# Side-chain requirements of a minibinder for a large polyvalent protein-associated domain-containing protein

The target is a large polyvalent protein-associated domain-containing protein from Coriobacteriia, possibly represented here by a single domain: MRHFFMEIDGMTVTYGDIVKGRLCDTVPYYVERDDGEGDFDFAQGSLPTCTPAKSKGFAESELWDIESFMRDNMHNIYDQIRGEGAWA

The starting design is a 68-residue minibinder: NNKGKLRIVAVEIENGGKIWPVKALAKNAEMALSIMLLIFAMLRVKRSKSFIQRLKKLVEKAVEELKI

The site combines a target strand, running from Phe4 to Ile8 and followed by the loop residue Asp9, with a helical surface bearing Asp65, Phe69, Asn76 and Gln80. The binder's second strand pairs with the target strand, while its first helix lies against both parts of the site. Nothing is measured in the laboratory: all structures and effects are computed predictions. Each design derives from, and is compared with, the best so far, called the incumbent.

## 1. K18G+F40I

Computed binding goes down sharply with K18G+F40I. In the starting binder, Lys18 on the second strand forms a salt bridge with target Asp9, and Phe40 on the first helix rests against target Ile8. The variant cannot be placed reliably. Losing the charge or the ring could be responsible.

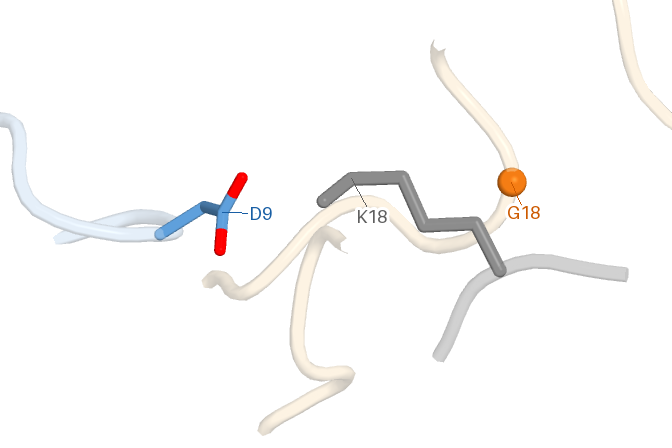
K18G overlaid on the earlier pose near target Asp9, with the old side chain gray, the new residue orange and the target blue. These views use one predicted model apiece and draw its polar contacts as dashes; only those that persist from model to model count as bonds in the text.

## 2. K23R+F40E

Predicted binding is much weaker for K23R+F40E, which has no dependable pose. Binder Lys23, on the pairing strand, originally touches target Phe4 and shares a backbone hydrogen bond with Glu7. Arginine preserves the charge, whereas glutamate would put a carboxylate beside the target's nonpolar Ile8, making F40E the likelier cause on chemical grounds.

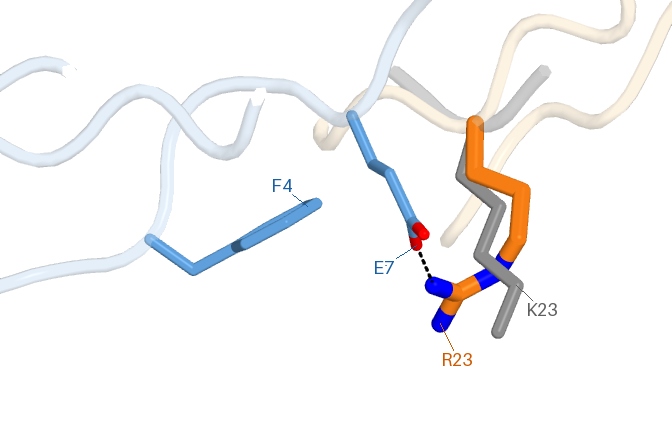
K23R beside target Phe4 and Glu7.

## 3. K23N

K23N is expected to hurt severely, and no convincing complex emerges. Asparagine could in principle keep the backbone bond to target Glu7. However, it lacks lysine's long aliphatic stem for covering target Phe4 and is less suited to strands, either of which may explain the loss.

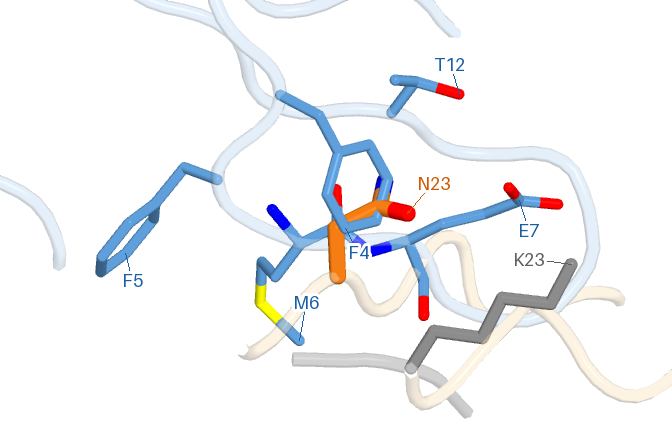
K23N overlaid on the earlier pose, with target Phe4, Phe5, Met6, Glu7 and Thr12.

## 4. I39G

I39G is predicted to improve binding greatly. Ile39, on the binder's first helix, presses against target Met6, Ile8 and Phe69, which glycine only grazes. Elsewhere, binder Arg44 gains packing against target Asp65, and binder Trp20 loses contact with target Ile8. Removing a hydrophobic side chain usually costs binding energy, but this isoleucine may crowd the interface and keep the helix from settling. This design becomes the incumbent.

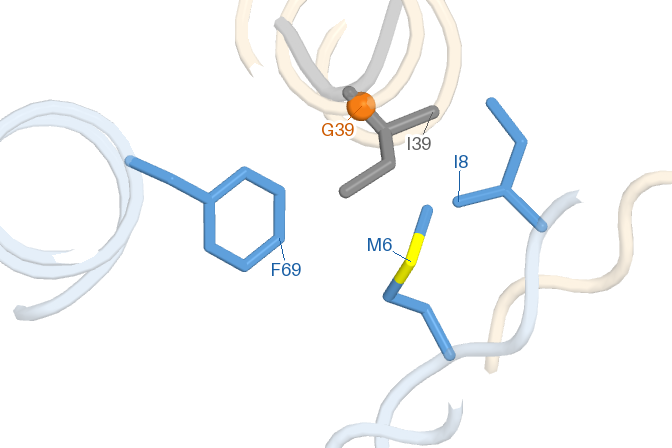
I39G facing target Met6, Ile8 and Phe69.

## 5. M31W+I35R

With M31W+I35R, computed binding goes down. On the binder helix, Met31 lies against target Asn76, whereas tryptophan merely brushes Gln80. Binder Ile35 covers target Phe5 and Met6; arginine keeps the Phe5 contact and hydrogen-bonds to Gln80, but leaves Met6. The new bond apparently fails to repay the lost packing, although the substitutions cannot be judged separately.

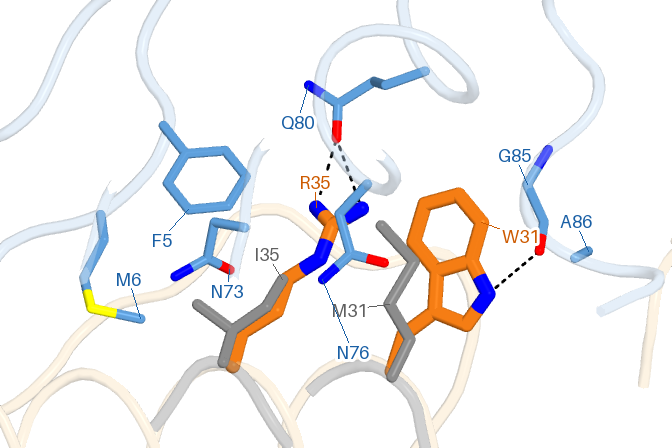
M31W+I35R among target residues including Phe5, Met6, Asn76 and Gln80.

## 6. P21K+V22I

P21K+V22I leaves predicted binding essentially unchanged. On the binder's pairing strand, Lys21 retains proline's backbone bond to target Asp9 but loses its packing there. Binder Ile22 reaches target Met6 as well as the Ile8 that valine touches. These changes may offset each other or both be minor, and neither is carried forward.

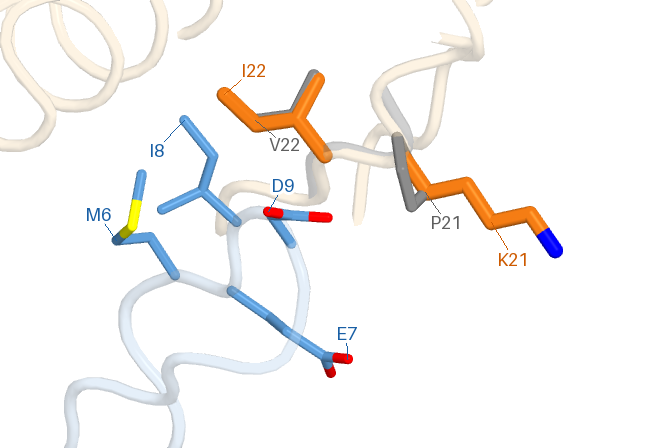
P21K+V22I alongside target Met6, Glu7, Ile8 and Asp9.

## 7. A24W

A24W is predicted to impair binding heavily. Binder Ala24 sits in the pairing strand, lightly touching target Phe4, Phe5 and Met6. Such sparse contact might suggest a cavity, yet the variant has no reliable pose. The indole is probably too large to fit while the strands remain paired.

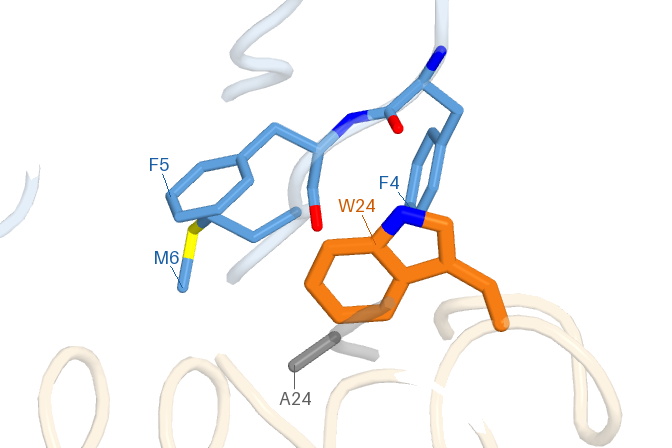
A24W overlaid on the earlier pose beside target Phe4, Phe5 and Met6.

## 8. L43V

Computed binding holds steady with L43V. Leu43, at the end of the binder helix, contacts target Ile8 and Met11, while the shorter valine reaches only Ile8. The lost contact seems dispensable, perhaps because binder Met42 also covers target Met11. The incumbent keeps leucine.

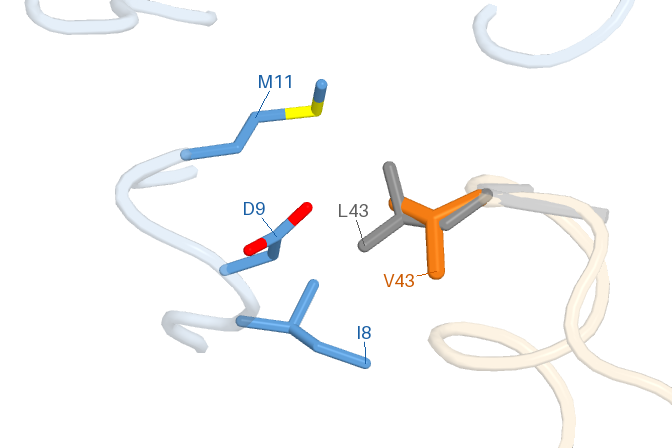
L43V near target Ile8, Asp9 and Met11.

## 9. N1I+F40Y

Predicted binding is weaker with N1I+F40Y. The binder's first residue makes no stable target contact in either form, and Tyr40 meets target Ile8 as phenylalanine does. The contacts therefore leave the decline unexplained, though a hydroxyl in nonpolar surroundings could carry a desolvation cost.

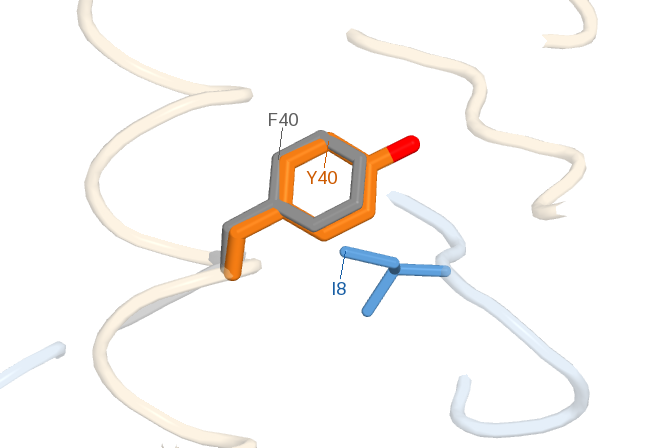
F40Y against target Ile8.

## 10. L25Y

L25Y makes no appreciable difference to computed binding. Binder Leu25, on the pairing strand, shares a backbone bond with target Phe5 and lies against Phe5 and Gln80. Tyrosine keeps these interactions, adds contact with target Phe4, and hydrogen-bonds to Gln80 and Glu84. Such bonds may gain little over those made with water, and leucine is retained.

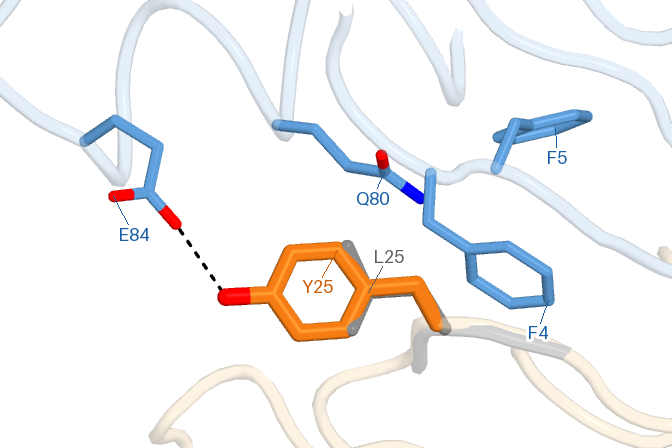
L25Y with target Phe4, Phe5, Gln80 and Glu84.

## 11. M31N+L38S

M31N+L38S is expected to help. Both positions on the binder helix face the target's helical surface. Asn31 replaces methionine's packing against target Asn76 with a hydrogen bond. Binder Ser38 keeps leucine's contact with target Phe69, gives up Asp72 and hydrogen-bonds to Asn73. Small polar groups plausibly suit these target amides better, though neither substitution can be credited alone. Both join I39G in the new incumbent.

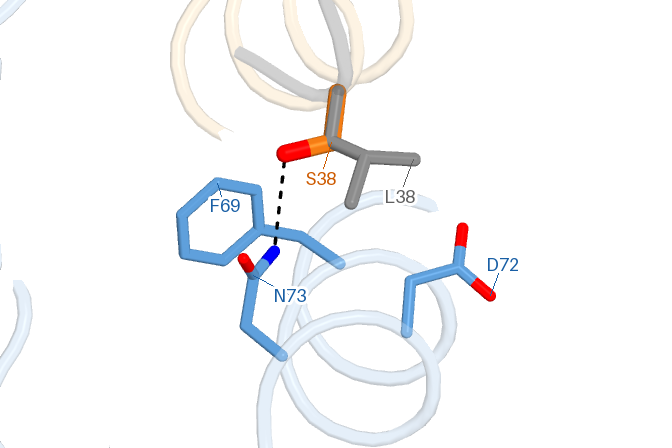
L38S beside target Phe69, Asp72 and Asn73.

## 12. I35N

Computed binding goes down steeply with I35N. In the incumbent's helix, Ile35 contacts target Phe5, Met6 and Asn76; asparagine offers only a hydrogen bond to Asn76. Binder Asn31 loses its own bond to that residue, and binder Leu25 loses a backbone bond to target Gln80. Position 35 appears to need hydrophobic bulk, and a second amide may compete with Asn31.

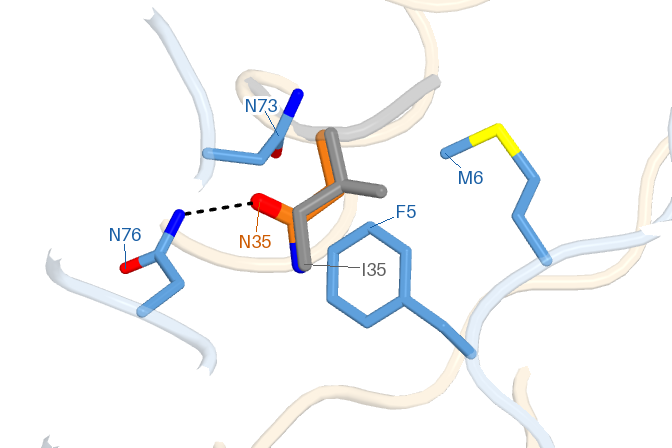
I35N with target Phe5, Met6, Asn73 and Asn76.

## 13. N1S+A24F

For N1S+A24F, predicted binding is far weaker. The binder's first residue still has no lasting target contact. Phe24 packs against target Met6, which alanine only skims, but binder Ile8 loses target Phe4, and binder Leu25 shifts its packing from target Phe5 to Phe4. A new salt bridge from binder Lys27 to target Asp79 does not compensate. As with tryptophan, bulk at position 24 probably displaces the strand.

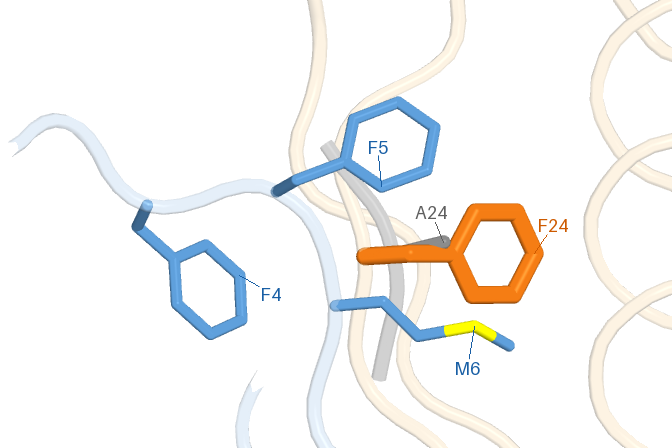
A24F beside target Phe4, Phe5 and Met6.

## 14. N1D+V22L

N1D+V22L is expected to hurt badly, leaving no trustworthy pose. Binder Asn1 has no persistent partner, whereas Val22 rests on target Ile8, so suspicion falls on V22L. Valine and the tolerated isoleucine are both β-branched and favor strands; leucine may fit less well. An effect of N1D cannot be excluded.

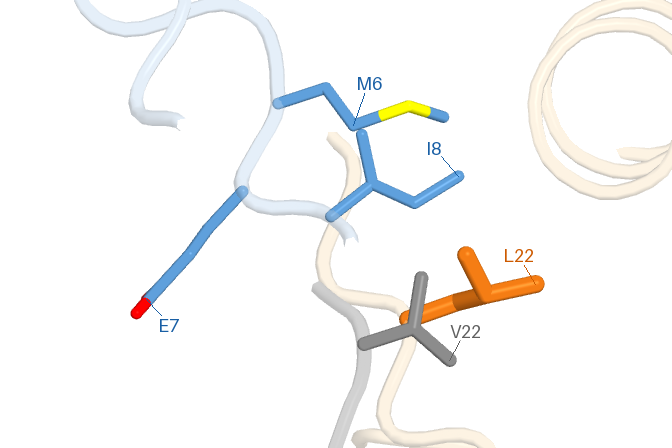
V22L overlaid on the earlier pose, with target Met6, Glu7 and Ile8.

## 15. F40H

F40H is predicted to impair binding. Histidine on the binder helix still touches target Ile8, so the contacts offer no direct explanation. Its smaller, more polar ring is presumably a poorer partner for an aliphatic side chain, consistent with the declines in designs carrying tyrosine or glutamate here.

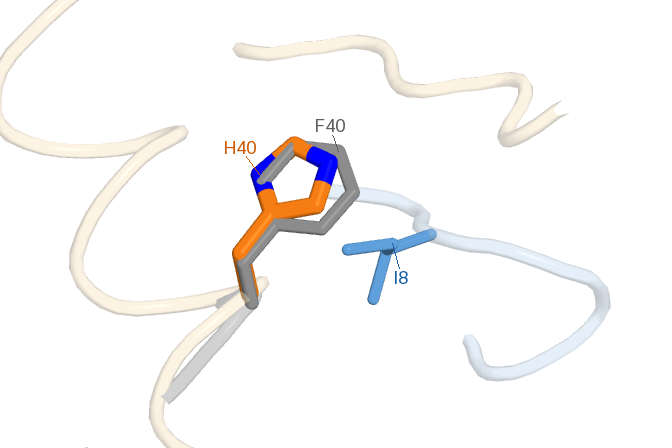
F40H against target Ile8.

## 16. K23R

Predicted binding is about the same with K23R alone. Arginine preserves the binder strand's contact with target Phe4 and its backbone bond to Glu7, adding a salt bridge to Glu7 without evident benefit. This tolerance points to F40E as the problem in design 2, although the backgrounds differ. Lysine stays.

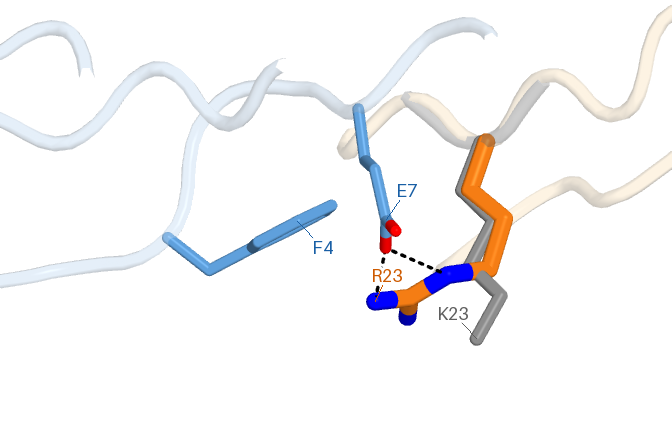
K23R with target Phe4 and Glu7.

## The final design and what the target favors

The best design carries M31N+L38S+I39G, with a confidently modelled interface and far stronger predicted binding than the start: NNKGKLRIVAVEIENGGKIWPVKALAKNAENALSIMLSGFAMLRVKRSKSFIQRLKKLVEKAVEELKI

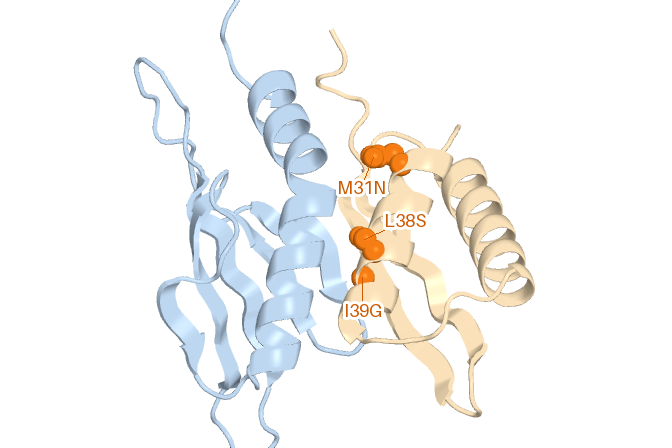
The final complex, with the target pale blue, the binder pale orange and side chains that differ from the start as orange spheres.

The predictions favor a binder strand whose positions 21, 23 and 25 make backbone bonds to target Asp9, Glu7 and Phe5, with binder Lys18 nearby to pair with Asp9. Along this strand they suggest a β-branched residue at 22, a long lysine or arginine at 23, and a small residue at 24. Asparagine at 23 and aromatic rings at 24 are disfavored.

On the binder helix, the predictions favor hydrophobic Ile35 against target Phe5 and Met6, Phe40 against target Ile8, and glycine rather than isoleucine at 39. Small hydrogen-bonding residues at 31 and 38, taken together, suit target Asn76 and Asn73, whereas polar replacements at 35 and 40 are best avoided. Binder Met42 and Arg44 complete the modelled interface around target Asp65 but are never varied. Extra contacts from binder positions 23 and 25 bring no predicted gain, so matching local space and polarity appears to matter more than adding interactions.